# Side-chain replacements in a minibinder against a Roadblock/LC7 protein

The target is a Roadblock/LC7 domain-containing protein from Nitrososphaeria.

Target sequence: MKIDFKAMYDYILSLDNNVRFIGFIDEMGKLVYGGMRPGKISLENETESIKIYMEYALINKIHTDFDTMLGKVIYSLTVREKIELLTFPLEKYIIRISLERHTDSQKILYSILDYLKKLGSTSTI

Starting binder sequence: NSSLNKKILKWLAEYADSLAERFGFSDEEKAQLEAVLEKAKKDLPNVIPYFYEMADLAVEMIERQKQ

Backbone model:
């Protein structure tokens, strides 16, 4: 399936001004598209991101061992003192989204899930 | 878990190759990443720390390229 990273990035960014970061990370931890919302400053530098993206890629790989028993991971939410993080597996990629604290993350979550479901329903390949 | 450890070690080897390709590491730098993999093989099942060691080495190598 061909993934339109720009269309997904633009849509997710439009959902809420509190969306700080939208990134698409491949199975080896490479950020293949996306980044910080223009005008926002990352809480992590480029080299710290190498370790963070490695963690996401590795954990996603490990979780697939249980897909037969538990089904696929749909999303995860991590709430930290400074920031909230949503992740969505998408084929071999991970969509990583960072949000300001106290954001209505549940509303954003359901909007993204609905969007992804519609893409699966209208996929030509 | 022997099966999981083997899967994780395979991923670590692929990760080292990916890092070297992405950042254009020299043969000497690639050898340093491979040395981390060999340590991980000898320290089973404690493989996770070596992912961070490899990422830290990659960061050091990248920072040197910016000089």
């Amino acid at each position: 399936m061909k993934i339109d990273f720009k269309a997904m990035y633009d849509y997710i960014l439009s959902l809420d001004n509190n969306v700080r970061f939208i990134g698409f990370i491949d199975e080896m931890g490479k950020l293949v598209y996306g980044g910080m919302r223009p005008g926002k400053i990352s809480l992590e530098n480029e080299t710290e991101s190498i370790k963070i993206y490695m963690e996401y890629a590795l954990i996603n790989k490990i979780h697939t061992d249980f897909d037969t028993m538990l089904g696929k991971v749909i999303y995860s939410l991590t709430v930290r003192e400074k920031i909230e993080l949503l992740t969505f597996p998408l084929e071999k990629y991970i969509i990583r989204i960072s949000l300001e604290r106290h954001t209505d993350s549940q509303k954003i979550l359901y909007s993204i899930l609905d969007y992804l479901k519609k893409l699966g329903s209208t996929s030509t390949i | 878990n022997s099966s999981l450890n083997k899967k994780i070690l395979k991923w670590l080897a692929e990760y080292a190759d990916s890092l070297a390709e992405r950042f254009g590491f020299s043969d000497e730098e690639k050898a340093q990443l491979e040395a981390v993999l060999e340590k991980a093989k000898k320290d089973l099942p404690n493989v996770i720390p070596y992912f961070y060691e490899m990422a830290d080495l990659a960061v050091e190598m990248i920072e040197r390229q910016k000089q």

All structures and outcomes described here are predictions from a structural model, plausible but untested by experiment.

Variant 1. A55V+V59L, in the binder's third helix, is predicted to weaken binding relative to the starting design. Originally, binder A55 rests against target K51, and binder V59 against target T47 and I50. With both side chains enlarged, the model cannot place the binder reliably, so there are no new contacts to interpret and neither replacement can be singled out. The starting design stays.

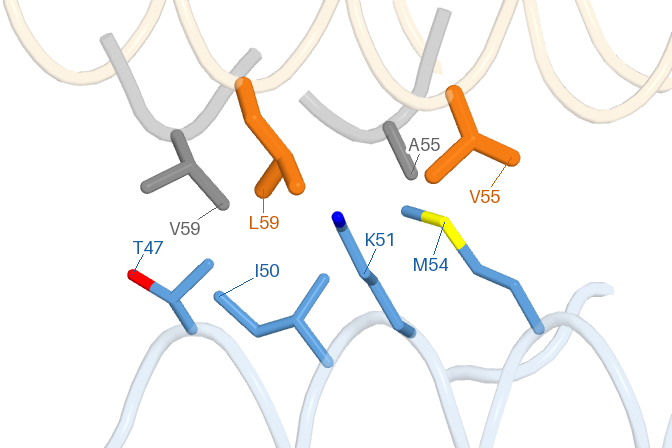
A55V+V59L beside target T47, I50, K51 and M54, with old side chains in gray, new ones in orange and target residues in blue. These views use one predicted model apiece and draw its polar contacts as dashes; the description keeps to bonds found in a majority of the models.

Variant 2. Y15M+A55V is predicted to bind better and becomes the best design so far. In the first helix, M15 keeps the tyrosine's contact with target M54, while V55 reaches M54 as well as target K51. Binder L19 also meets M54 as W11 and Y52 leave it, and binder I8 and I48 pick up target L58. A flexible methionine and a slightly bulkier valine may fit this nonpolar patch more closely, though their shares cannot be separated.

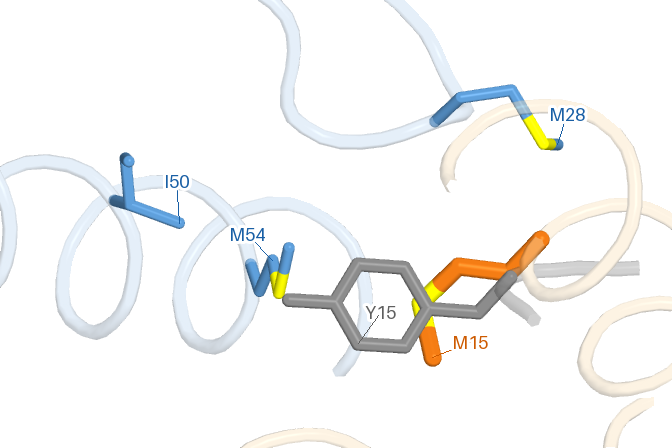
Y15M with target M28, I50 and M54.

Variant 3. W11F+E14R, both in the first helix, is expected to enhance affinity. F11 gives up the tryptophan's hydrogen bond to the backbone of target E27, but retains target M28, A57, L58 and K61 and adds M54. R14 still lies against M28 and forms a salt bridge with E27, although it also sits close to the positive K61. The new charge pair and the phenyl ring's fit plausibly outweigh those costs. Both replacements are carried forward.

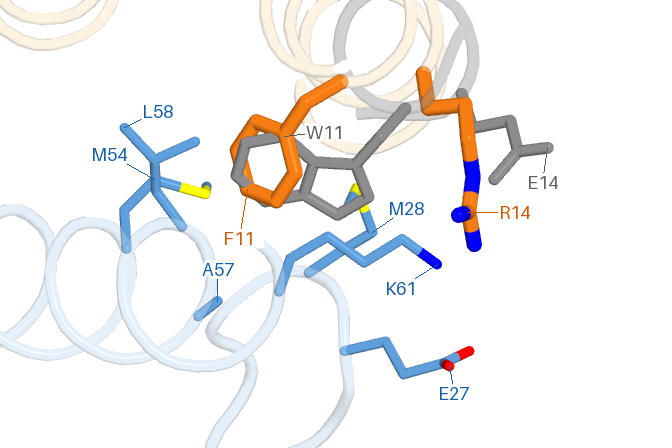
W11F+E14R among target E27, M28, M54, A57, L58 and K61.

Variant 4. K7M+Y52N underperforms the best design so far in silico and is dropped. Binder K7, early in the first helix, forms a salt bridge with target D65 and hydrogen bonds to target T64 and the K61 backbone; methionine offers only nonpolar contact with target K61 and I62. In the third helix, Y52 hydrogen bonds to target E55, whereas the shorter asparagine finds no lasting partner. Either loss of polar contact could account for the result.

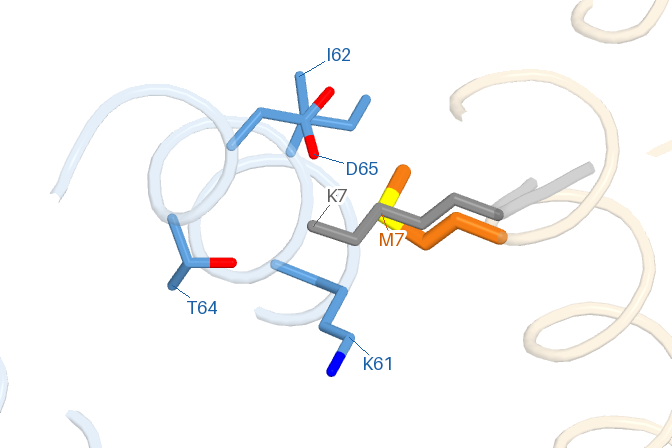
K7M next to target K61, I62, T64 and D65.

Variant 5. With M15Q+K41R, predicted binding is weaker, and neither replacement is kept. Q15 leaves target M54 for the loop residue M28, hydrogen bonding to its backbone, and binder F11 loses M54 too. Position 41, in the binder's second helix, has no persistent target contact as either lysine or arginine. The likelier cause is therefore position 15, where a new hydrogen bond seems a poor exchange for nonpolar cover over M54.

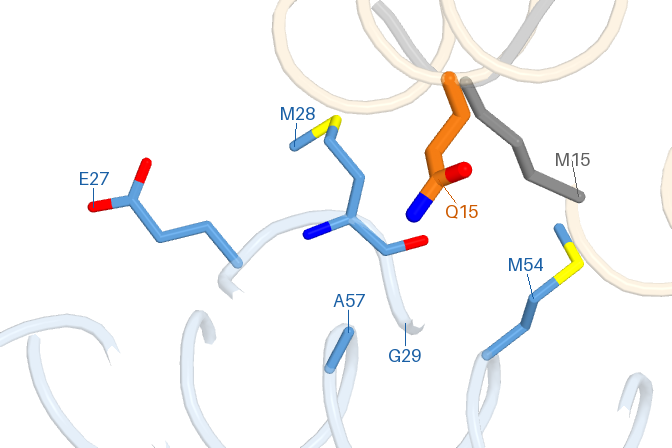
M15Q with target E27, M28, G29, M54 and A57.

Variant 6. F11H+K42A outperforms in silico, and both replacements join the best design so far. H11 gives up the phenylalanine's hydrophobic contacts with target M28, M54, A57 and L58, lying instead against target E27 and K61 and hydrogen bonding to the E27 backbone. Meanwhile binder L12 gains L58 and binder M15 gains M28. A small polar ring may suit this charged spot while its neighbours cover the nonpolar surface. Binder position 42 makes no stable target contact, but alanine could help by favoring the helix.

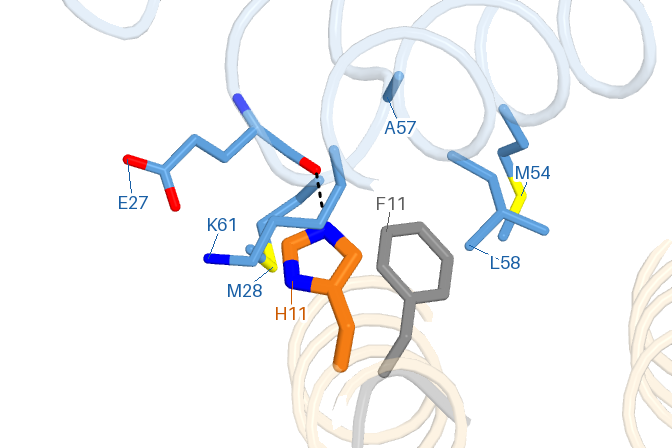
F11H among target E27, M28, M54, A57, L58 and K61.

Variant 7. R14L+V55L is expected to reduce affinity and is set aside. L14 preserves the contact with target M28 but cannot form the salt bridge to target E27. L55 touches target K51 and M54 just as valine does, so its extra bulk brings no new partner. The missing salt bridge is the most visible explanation, even though the like-charge approach to target K61 disappears with it.

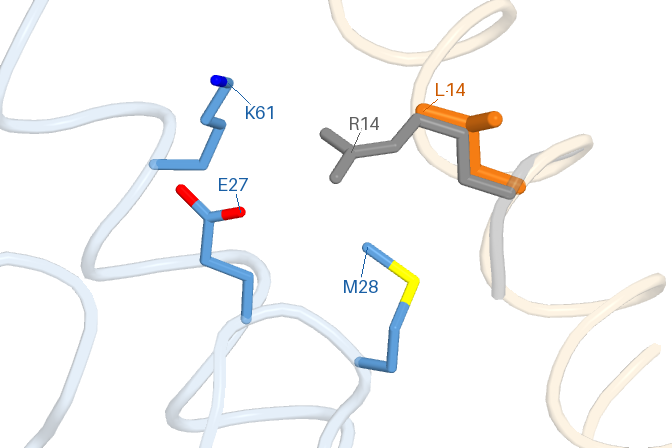
R14L beside target E27, M28 and K61.

Variant 8. The pair H11F+S18N is predicted to bind worse, so H11 and S18 stay. Phenylalanine recovers target M28, M54, A57 and L58 but forfeits the hydrogen bond to the target E27 backbone, while binder L12 loses L58 and binder M15 loses M28. Further along the first helix, N18 touches M28 as serine does. This largely reverses the rearrangement in variant 6 and supports histidine at position 11, although the asparagine may carry its own cost.

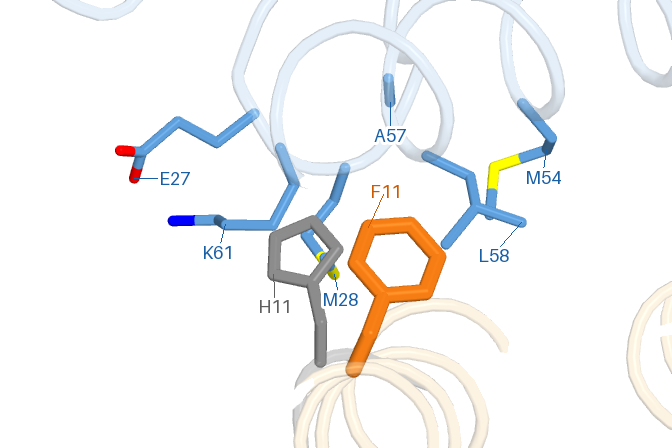
H11F with target E27, M28, M54, A57, L58 and K61.

Variant 9. L19Q+R22Q, late in the first helix, is predicted to weaken binding greatly and is discarded. The glutamines keep the same target partners, M54 for position 19 and K30 for position 22, so these contacts alone do not explain so large a drop. One possibility is that an amide is poorly tolerated where leucine meets the nonpolar M54. Consistent with a disturbed patch, binder M15 slips away from target A57 and L58.

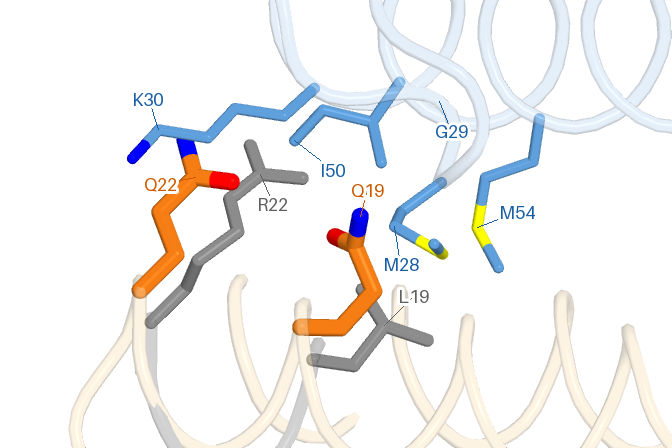
L19Q+R22Q near target M28, G29, K30, I50 and M54.

Variant 10. L12I+I62L leaves predicted affinity about the same, and the best design so far is unchanged. In the first helix, I12 meets target L58 as leucine does. Binder position 62, in the third helix, only grazes the target, at T47 and I50 before and I50 afterwards. Binder M15 loses target A57 and L58 here too, which suggests that this loss alone does not account for variant 9.

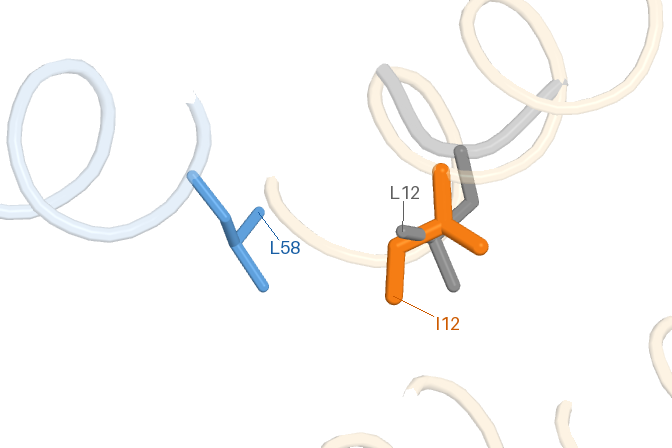
L12I beside target L58.

Variant 11. For H11W+M15F, the expectation is reduced affinity, and neither is retained. W11 keeps the hydrogen bond to the target E27 backbone and spreads over target M28, A57 and L58. F15 holds target M28 and M54 but lacks the methionine's reach to A57 and L58, and binder L12 also loses L58. Large, rigid rings a helical turn apart may crowd each other. Keeping the backbone hydrogen bond is evidently not enough.

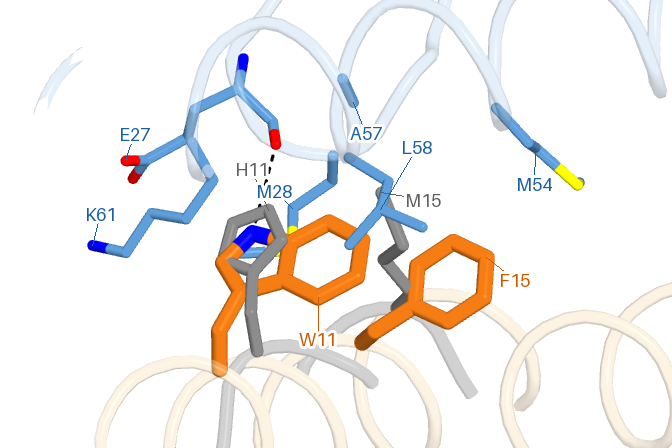
H11W+M15F among target E27, M28, M54, A57, L58 and K61.

Variant 12. I8N+R14V underperforms by a wide margin in silico and is not carried forward. Binder I8, in the first helix, makes a hydrophobic contact with target I62 that asparagine does not sustain. V14 stays against target M28 but has no charge to pair with target E27, and binder H11 loses its hydrogen bond to that residue as well. Loosening the helix at separate points along its length probably explains the size of the drop.

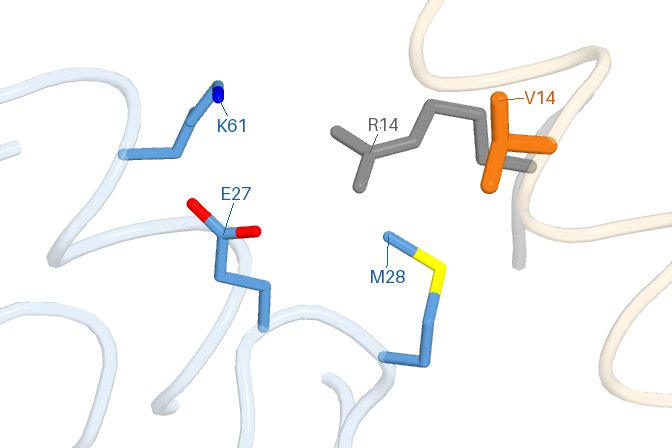
R14V with target E27, M28 and K61.

Variant 13. K7H+I8L is predicted to bind worse, leaving the best design so far in place. H7 makes no consistent contact, so the lysine's salt bridge to target D65, hydrogen bond to target T64 and contact with target K61 all vanish. L8 still meets target I62, though binder L12 loses target L58. Taken with variant 4, this suggests that position 7 benefits from a long, positively charged side chain.

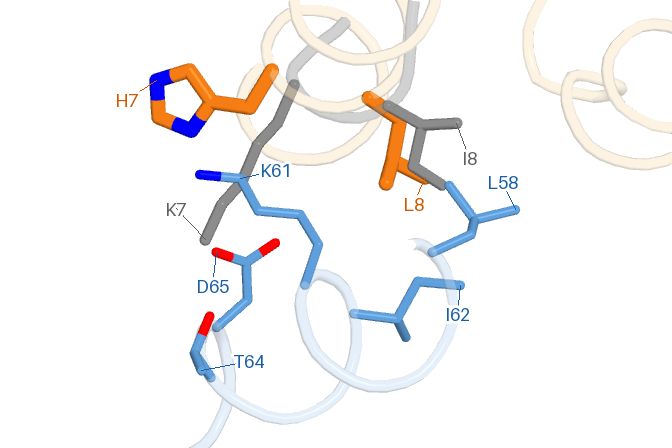
K7H+I8L near target L58, K61, I62, T64 and D65.

Variant 14. Combining H11F+D56Y is expected to reduce affinity, and the pair is dropped. F11 again trades the hydrogen bond to the target E27 backbone for hydrophobic contacts, while binder L12 and M15 lose target L58 and M28 respectively. In the third helix, Y56 lies against target K51 but cannot reproduce the aspartate's salt bridge with it. Each replacement removes a polar interaction, and either may be responsible.

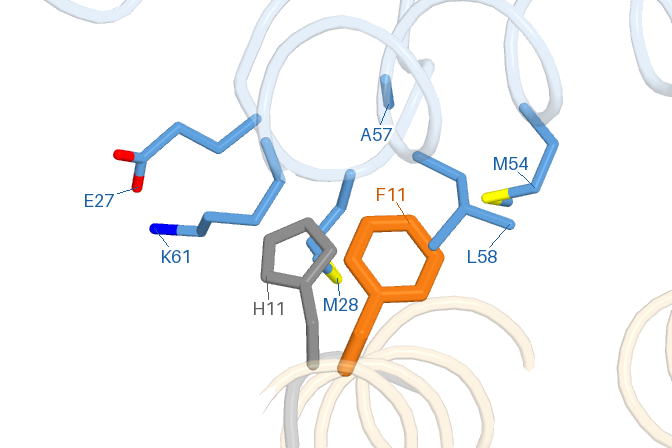
H11F beside target E27, M28, M54, A57, L58 and K61.

Variant 15. L4Y+L19R is predicted to bind far worse and is discarded. Near the binder's N-terminus, Y4 touches target D65 but loses the leucine's contact with target I62. R19 remains on target M54 and extends to target K30, while binder R22 now also brings its charge close to that lysine. Positive charge beside both a methionine and a lysine looks unfavorable. As in variant 9, a large loss accompanies a polar residue at position 19, though neither variant isolates it.

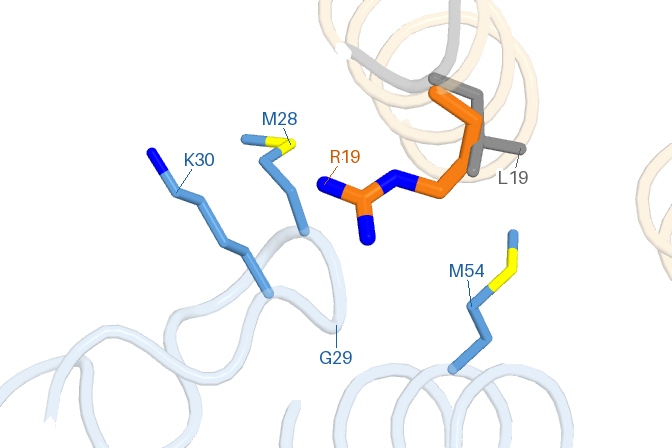
L19R with target M28, G29, K30 and M54.

Variant 16. R14M+D56W underperforms in silico, so R14 and D56 remain. M14 rests against target M28 and W56 against target K51, but the salt bridges to target E27 and K51 are both gone. With no other contacts changing, the simplest reading is that nonpolar bulk does not make up for charge pairing at one or both sites.

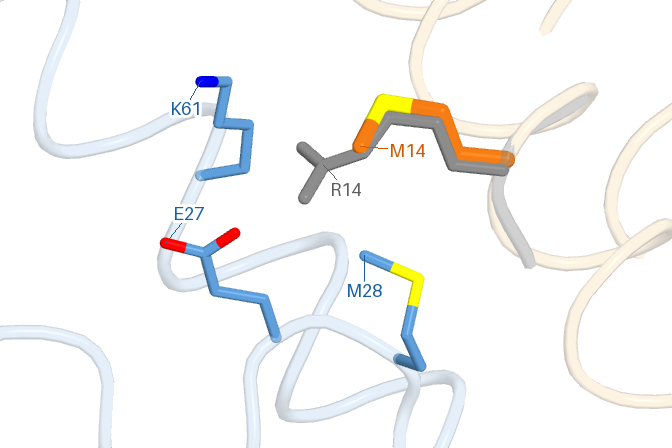
R14M next to target E27, M28 and K61.

Variant 17. H11Y+V59S is expected to reduce affinity sharply, and neither replacement is kept. Y11 maintains the hydrogen bond to the target E27 backbone and covers target M28, A57 and L58, while binder M15 loses M28 and A57 and binder L12 loses L58. S59 leaves target T47 and touches target K51 instead. The larger ring may displace its neighbours, and serine removes nonpolar surface from the third helix; the two effects could add up.

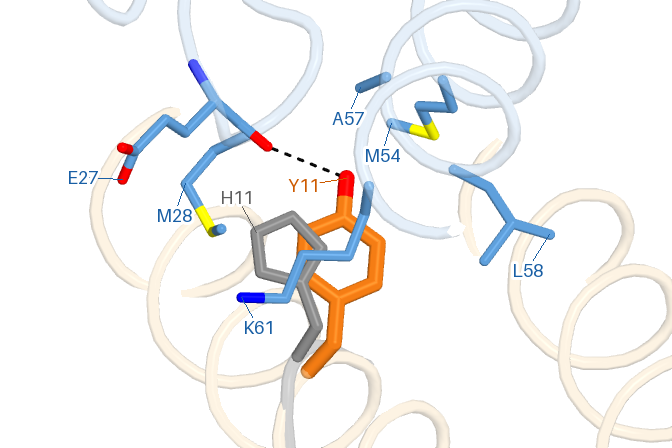
H11Y among target E27, M28, M54, A57, L58 and K61.

Variant 18. M15L on its own is predicted to weaken binding, so methionine stays. Leucine retains target M28 and M54 but misses target A57 and L58. Binder H11 shifts onto M28 and L58 and loses its hydrogen bond to the target E27 backbone, and binder L12 comes off L58. The cost here belongs to position 15, where the unbranched methionine seems both to span the patch and to help keep the histidine in place.

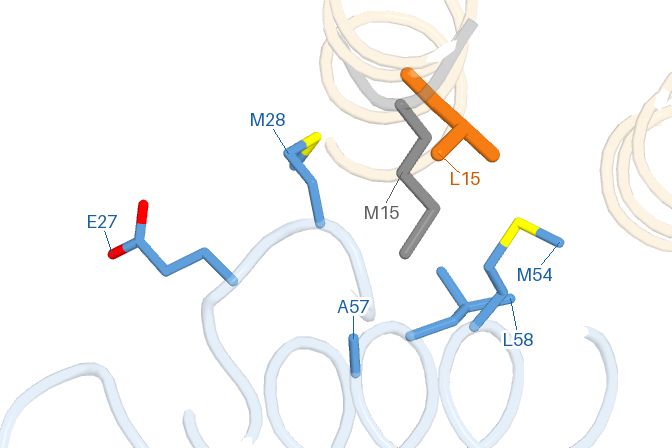
M15L with target E27, M28, M54, A57 and L58.

Variant 19. The single replacement V59L is predicted to strengthen binding and is carried forward. In the best design so far, valine reaches only target T47; the longer leucine adds target I50 and K51, probably filling the space along that helix more fully. The binder now has both V55 and L59, the very pair that underperforms in variant 1. The intervening replacements apparently change how the pair is accommodated, although the contacts do not show how.

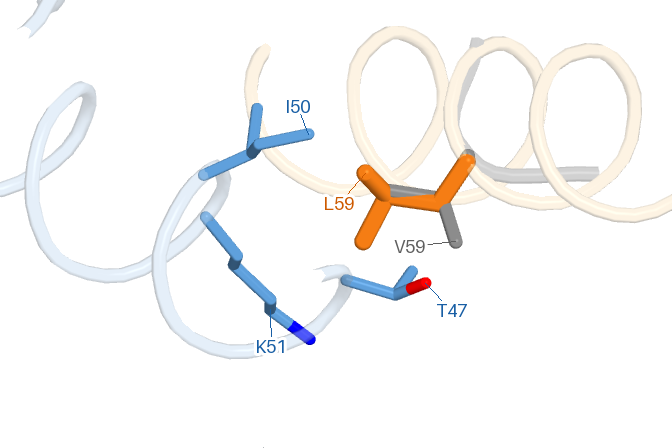
V59L beside target T47, I50 and K51.

The best design overall carries W11H+E14R+Y15M+K42A+A55V+V59L. It is predicted to bind far better than the starting design, and its interface is modelled with confidence.

Final binder sequence: NSSLNKKILKHLARMADSLAERFGFSDEEKAQLEAVLEKAKADLPNVIPYFYEMVDLALEMIERQKQ

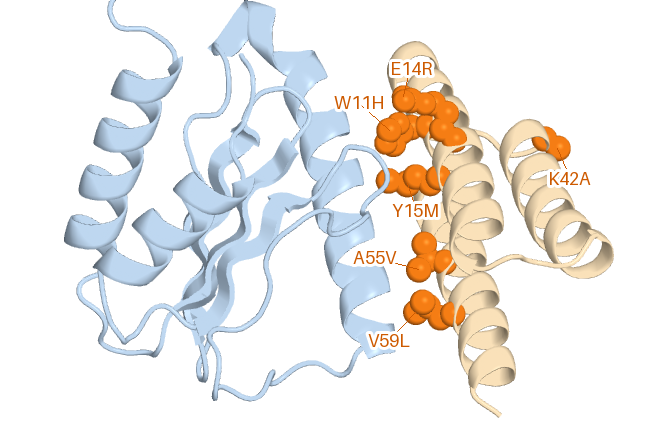
The whole final complex, with the target in pale blue, the binder in pale orange and the side chains that differ from the start as orange spheres.

The predictions favor a binder whose first and third helices cover the target's nonpolar surface with well-fitted, mostly aliphatic side chains. Methionine at binder position 15, spanning target M28, M54, A57 and L58, and leucine at position 59, against target T47, I50 and K51, have the most direct support, since each is tested by a single replacement. Binder L19 and V55 add cover over target M54, as does the untested F51, while binder L4 and I8 meet target I62. Binder positions 12 and 62 appear to accept either leucine or isoleucine.

Around that surface, the favored designs match the target's polar groups: binder K7 with target T64 and D65, binder R14 with target E27, binder D56 with target K51, and binder Y52 with target E55. At binder position 11 they favor histidine, which hydrogen bonds to the target E27 backbone and seems to leave room for binder L12 and M15. These preferences come from paired replacements and are less certain.

The predictions argue against exchanging those salt bridges for neutral bulk, placing larger rings at binder position 11, or using a branched, aromatic or polar residue at position 15. Above all, they argue for keeping binder positions 8, 19 and 59 hydrophobic, since every one of the largest predicted losses includes a polar or charged replacement at one of them.